# Designing a nanobody against an annelid IRF tryptophan pentad repeat domain-containing protein

Target sequence: MLLRPWLELHLETGDVPGLEWVDRSRSMFRILWKHRSKGNWTSLHGAVFVEWAKNTGRYSDNMDSRPNYAHLKTRLRCAINKAPDIEEVESLTNMRAYEPFKVYKFLPKPG

Starting nanobody, numbered sequentially like the target: DVQLVESGGGLVQPGGSLRLSCAASESIAGINQLAWYRQGPGEQRELVAVISSSGTPRYADSVKGRFTISRDNAKNMVYLLMSNLRPEDTAVYYCNRYLGDPWGQGTQVTVSS

This is the structural model for those sequences.
């Protein structure tokens, strides 16, 4: 599944911890963006990165003892950065929050 | 703004069970993700369980298989059923949404051998 359809599916179902809409119009969403080294970090903070990696065939539950969360986080970051229809809303991003997060918006698709 | 009030904490022996409740001031049917957090003595608040609007739960590894999060949209309630409790589960427990501020008072759970 491509990135934007994948995001829209999981934003609708709410089944990925830390991935959710931030506005009523469903145009802006946030992603939990906590560094693995933080003392209150749990696997729920890495769920979005693991689920994206599963969607792209880059990860499975059956082999690895622990995910490389930093690598999986980088993969999602790169996918978002390459997406022409997704833009960070830096004014709403809060990396100093108790649960650090980035906010993004969907741009209108061409045509 | 939805206000969330936690209750149901108490003193329990290791191996015991306890059910926490979280009462919302408004309808929670439109809130996509609701969560329980906990803060142990001298520790930062940590996320322990999340439940989606459809009722799909997810758990931190430390509580998986022992805790059950549920939500009752009709009663505007979120619950955390804790089983097989351990001393390291001792904490103030908070109910909140990921977008939510402020935090409530929390409810104290103490697991004492």
């Amino acid at each position: 599944m491509l990135l934007r359809p994948w995001l829209e599916l999981h934003l609708e179902t709410g089944d990925v911890p830390g991935l959710e809409w931030v506005d009523r119009s469903r145009s802006m969403f946030r992603i939990l963006w906590k560094h693995r080294s933080k003392g209150n970090w749990t696997s729920l903070h890495g769920a979005v990165f693991v689920e994206w990696a599963k969607n792209t065939g880059r990860y499975s539950d059956n082999m690895d003892s622990r995910p490389n969360y930093a690598h999986l986080k980088t993969r999602l970051r790169c996918a978002i950065n390459k997406a022409p229809d997704i833009e960070e809303v830096e004014s709403l991003t809060n990396m100093r929050a108790y649960e650090p997060f980035k906010v993004y918006k969907f741009l209108p698709k061409p045509g | 703004d939805v206000q969330l009030v936690e209750s149901g904490g108490g003193l329990v022996q290791p191996g015991g069970s306890l059910r926490l409740s979280c009462a919302a001031s408004e309808s929670i049917a439109g809130i996509n993700q609701l969560a329980w957090y906990r803060q142990g003595p001298g520790e930062q608040r940590e996320l322990v369980a999340v439940i989606s609007s459809s009722g799909t739960p997810r758990y931190a590894d430390s509580v998986k298989g022992r805790f059950t999060i549920s939500r009752d949209n009709a009663k505007n309630m979120v619950y955390l059923l804790m089983s097989n409790l351990r001393p390291e589960d001792t904490a103030v427990y908070y109910c909140n949404r990921y977008l939510g501020d402020p935090w409530g008072q929390g409810t104290q759970v103490t697991v004492s051998s």

All structures were predicted, and the effect of each substitution was inferred from a model's assessment of the interface rather than measured.

## CDR1 and CDR2

Round 1 tested V50G in the binder's CDR2, which was computed to be unfavorable. V50 had packed against the target's P17, and the glycine variant could not be placed reliably. Removing the side chain probably left the proline ring without a nonpolar partner.

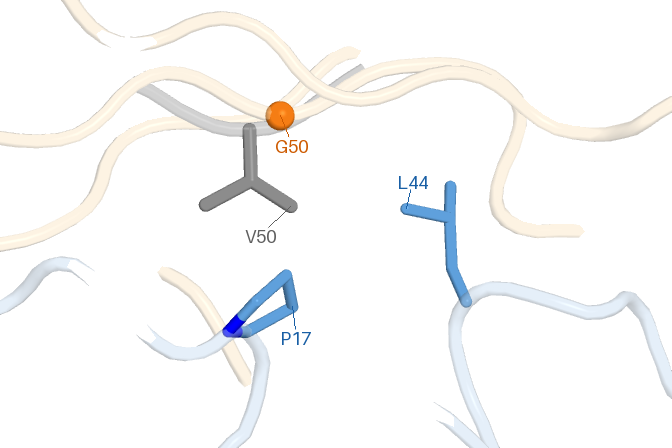
V50G beside target P17 and L44, with the old side chain gray, the new one orange and target residues blue. Throughout, dashed lines are the polar contacts of just the one model drawn; the description keeps to bonds found in a majority of the models.

In round 2, N32P in CDR1 was computed to be neutral. Asparagine's hydrogen bond to the target's L11 backbone gave way to proline packing against target E20, suggesting that the bond was dispensable. The starting design remained the incumbent.

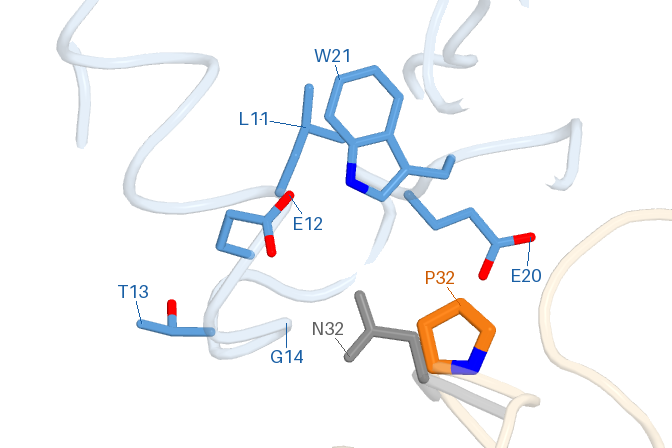
N32P near target L11, G14 and E20.

Round 3 combined Q33T, S52T and, in CDR3, Y98R, with a strongly unfavorable computed result. Binder Q33 had hydrogen-bonded to the target backbone at G14, V16, G18 and L19, while S52 lay against G14. Binder Y98 had packed against target P17, G18 and L32. No dependable pose emerged, and no single substitution could be blamed.

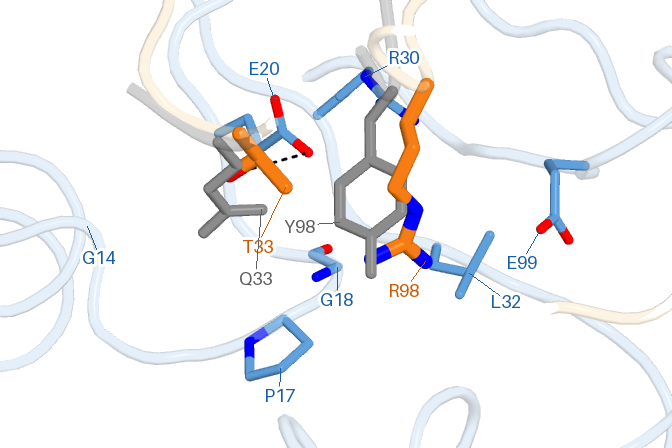
Y98R and Q33T with target G14, P17, G18, R30 and L32.

N32K, S52Y and S53I, introduced together in round 4, were also computed to be strongly unfavorable. The original residues had met target L11, G14 and, faintly, T13, whereas the variant's placement was uncertain. Larger side chains may have crowded this stretch, though their separate effects were unknown.

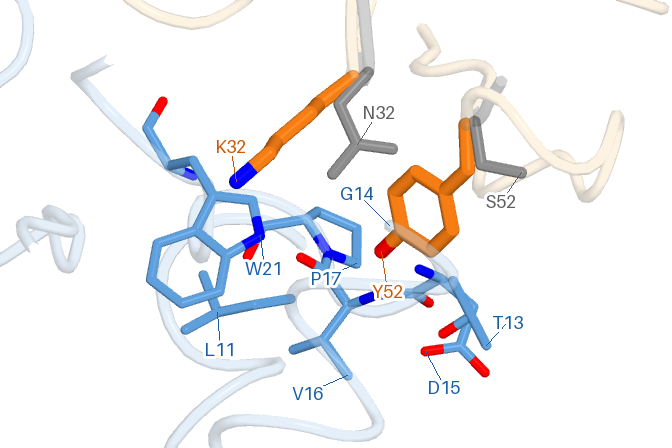
N32K and S52Y near target L11, T13 and G14, with the variant laid onto the earlier design's pose.

For round 5, the computed effect of R58N, Y59S and Y98S was unfavorable. Binder R58 had formed a salt bridge with target E51, hydrogen-bonded to the D15 backbone and packed against P17, while Y59 only grazed target S43 and L44. Shortening R58 or binder Y98 could each have cost support, but there was no trustworthy pose to examine.

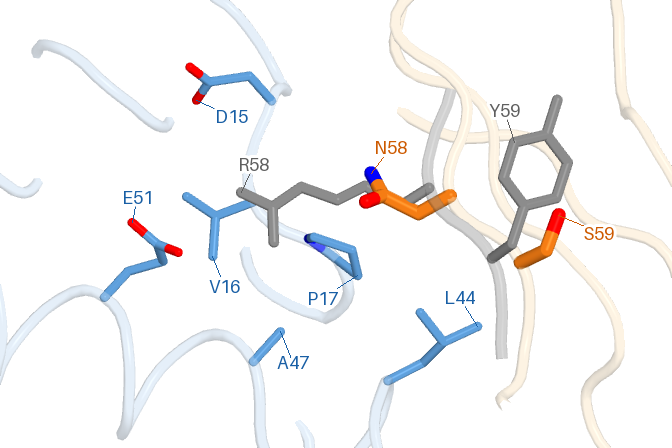
R58N and Y59S with target D15, P17, L44 and E51.

Round 6 tried Q33Y alone, and it was computed to be unfavorable. Glutamine's amide can both donate and accept hydrogen bonds, which suited the exposed backbone of the target's G14–L19 stretch. The tyrosine variant had no convincing pose, so this design seemed to depend on that network.

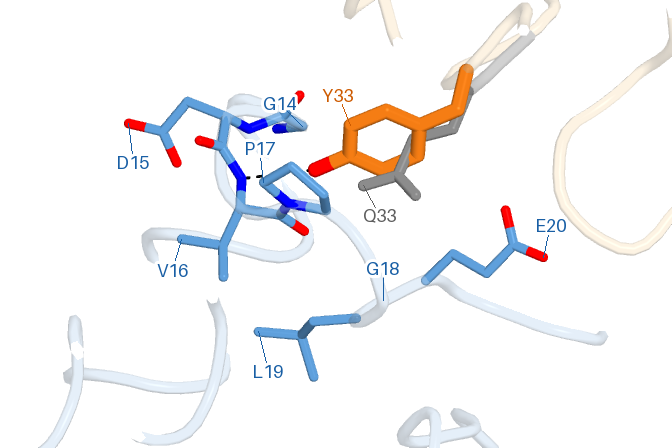
Q33Y beside target G14, V16, G18 and L19.

R58I, in round 7, was computed to be strongly unfavorable. Isoleucine could offer neither the charge for target E51 nor a side-chain hydrogen bond to D15, and the model found no clear placement. Those polar contacts apparently mattered to the starting design, which was still the incumbent.

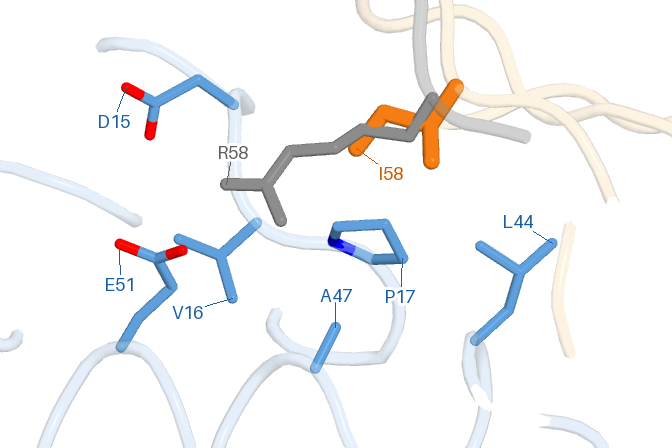
R58I near target D15, P17 and E51.

## CDR3 and the neighboring loops

Round 8 introduced L99Y in CDR3, a substitution computed to be favorable. Leucine had packed against target E20 and R30. Tyrosine kept those contacts, extended them to G18, L32 and F101, and hydrogen-bonded to the backbones of G18 and L32. A ring tipped with a hydroxyl plausibly suited this mix of nonpolar surface and exposed backbone. The variant became the incumbent.

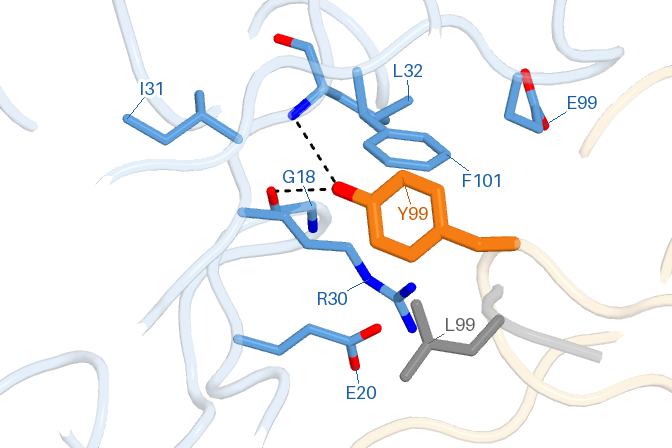
L99Y among target G18, E20, R30, L32 and F101, with the old binder laid onto the new pose.

In round 9, Y59R, Y98L and Y99R together were computed to be strongly favorable, and all were carried forward. Binder R59 only brushed target S43 and L44. L98 gave up the tyrosine's packing on target P17, G18 and L32 but made a backbone hydrogen bond to R30. R99 lost the hydrogen bonds of Y99 and sat against the like-charged target R30.

Elsewhere, binder V50 gained packing on target P17, Q33 reached E20, and framework hydrogen bonds shifted from target N40 to T42. These contacts did not readily explain so large a gain.

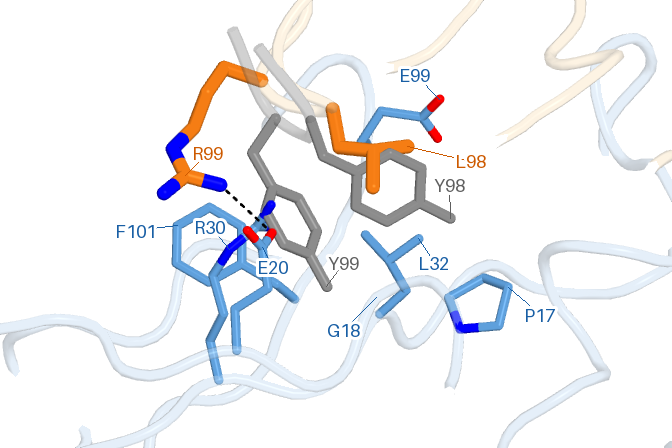
Y99R and Y98L with target P17, G18, R30 and L32.

Q33N was the substitution in round 10, and its computed effect was unfavorable. Asparagine kept the amide but, being a methylene shorter, only skimmed target V16 through E20 and lost glutamine's hydrogen bonds. Reach therefore seemed to matter here, and Q33 stayed.

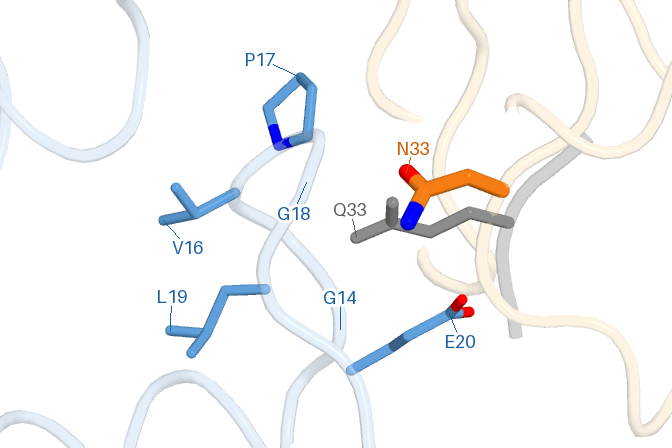
Q33N beside target G14, V16, G18 and L19.

Round 11 applied R99Y, which was computed to be favorable and gave a new incumbent. Tyrosine removed the like-charge pairing with target R30, restored the hydrogen bonds to the G18 and L32 backbones, and packed broadly, reaching target E99 and F101. This suggested that the gain in round 9 had come from Y59R, Y98L or both, despite the arginine at position 99.

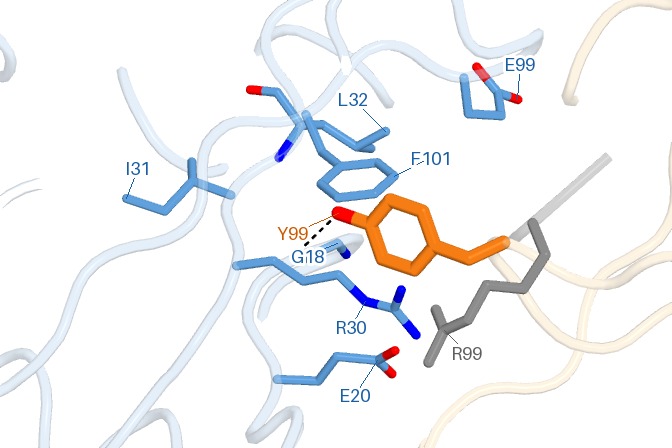
R99Y among target G18, R30, L32, E99 and F101.

## Contacts around target P17 and the adjoining strands

V50T, in round 12, was computed to be neutral and was not kept. Threonine, branched and similar in size to valine, still packed against target P17, as glycine could not have done. Binder Q33 lost its hydrogen bonds to target V16, G18 and L19 without evident cost.

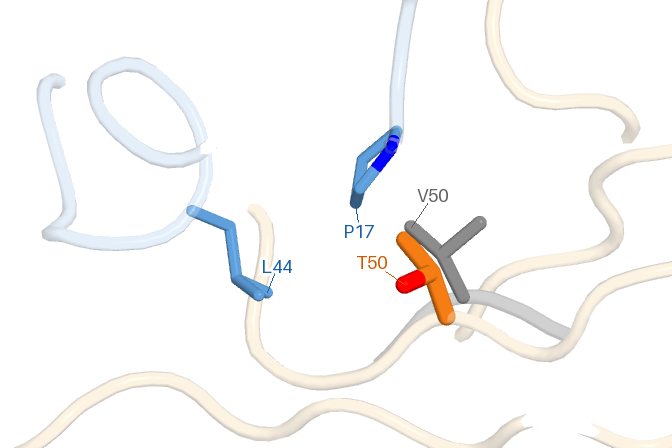
V50T beside target P17 and L44.

Round 13 brought N32T, R58S and R59S, with little net change in the computed outcome. Binder positions 32 and 59 were marginal contacts before and after, but S58 lost the salt bridge to target E51 and the hydrogen bond to D15. Compared with round 7, this suggested that the incumbent relied less on R58, although serine might simply have fitted better than isoleucine, or the other substitutions might have compensated. None was retained.

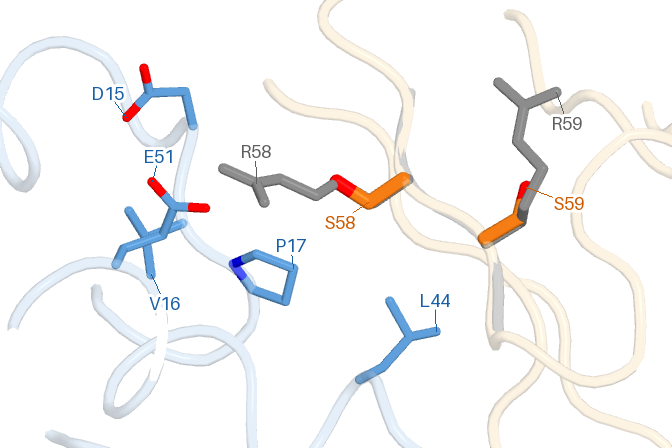
R58S and R59S near target D15, P17, L44 and E51.

For Y99A in round 14, the computed effect was neutral. Alanine packed only against target E99, giving up the tyrosine's hydrogen bonds and its other packing, while framework contacts rearranged around target N40 and Y98. The contacts did not explain this tolerance. Part of the gain in round 11 may thus have come from removing arginine. The incumbent kept Y99.

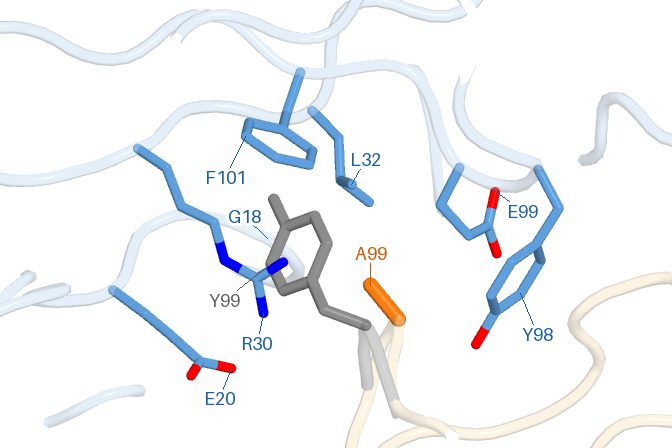
Y99A with target G18, R30, L32, E99 and F101.

Round 15 returned to Q33Y, and this time it was computed to be neutral. Tyrosine lay along target G14 and V16 through E20, hydrogen-bonding to the V16 and L19 backbones, so packing may have replaced part of glutamine's network. The contrast with round 6 showed that a substitution's predicted effect depended on the rest of the binder. Q33 was retained.

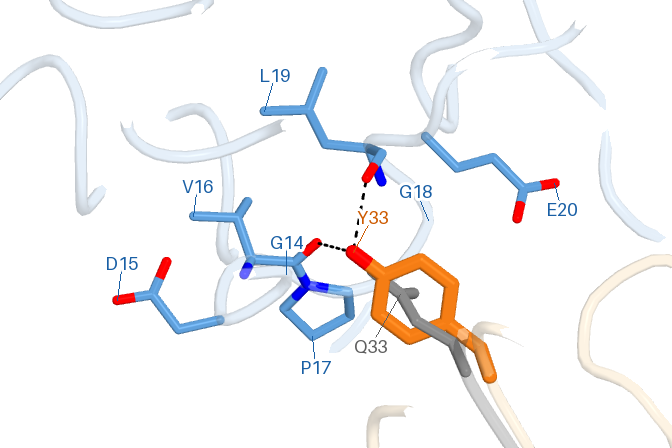
Q33Y along target G14, V16, P17, G18, L19 and E20.

In round 16, N32H was computed to make no appreciable difference. Asparagine had lightly touched target G14, L19 and E20, and histidine was just as loosely placed near L11, E12 and G14. The position appeared peripheral, and the incumbent stood.

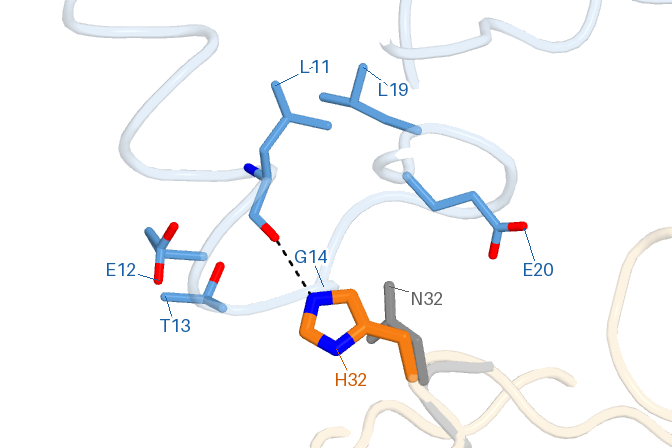
N32H near target L11, E12, G14 and E20.

L98S, in round 17, was likewise computed to be neutral and was not adopted. Leucine had made only glancing contact with target P17, G18 and L32, and serine merely approached R30. Binder Y99 lost some contacts while the framework gained others at target N40. Leucine's nonpolar bulk therefore seemed unnecessary.

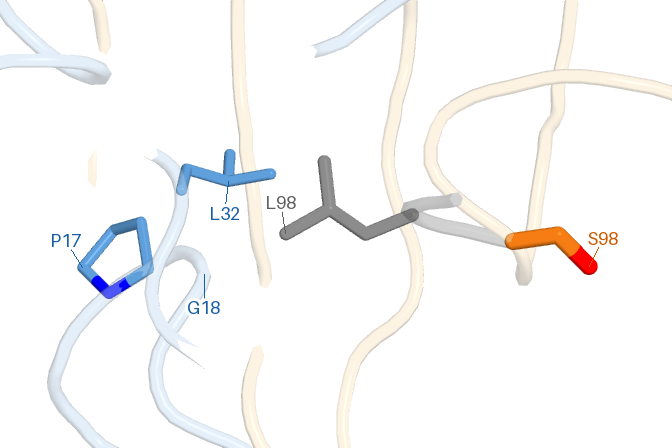
L98S near target P17, G18 and L32.

## The whole interface

The best design was the incumbent from round 11, carrying Y59R, Y98L and L99Y relative to the start. It was computed to be far more favorable than the starting nanobody, with a confidently predicted interface.

Final sequence: DVQLVESGGGLVQPGGSLRLSCAASESIAGINQLAWYRQGPGEQRELVAVISSSGTPRRADSVKGRFTISRDNAKNMVYLLMSNLRPEDTAVYYCNRLYGDPWGQGTQVTVSS

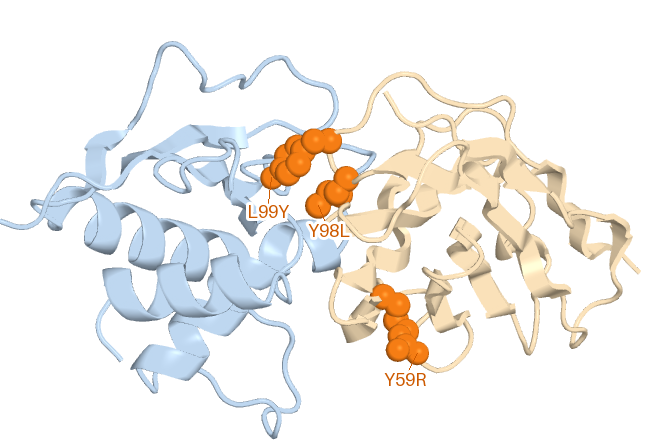
The final complex, with the target pale blue, the binder pale orange and the side chains that differ from the start as orange spheres.

The predictions favored a binder that engaged the target's G14–L19 stretch. Binder position 33 called for a side chain long enough to hydrogen-bond to that backbone, most consistently glutamine, and position 50 for valine or threonine against target P17. Arginine at 58, paired with target E51, was the safest choice, though it appeared replaceable in the improved design. At 99, tyrosine beside target G18, R30 and L32 was preferred to leucine or arginine, although alanine matched it in the final background.

R59 and L98 were favored as a pair, without evidence that either side chain was specifically required, and position 32 was permissive. Framework residues Y37, Q44 through L47, A60 and D61 also carried the modelled interface, meeting target N40, T42 through H45, Y98 and E99, but were never varied. The predictions argued against glycine at 50, asparagine at 33, isoleucine at 58 and arginine at 99 beside the target's R30.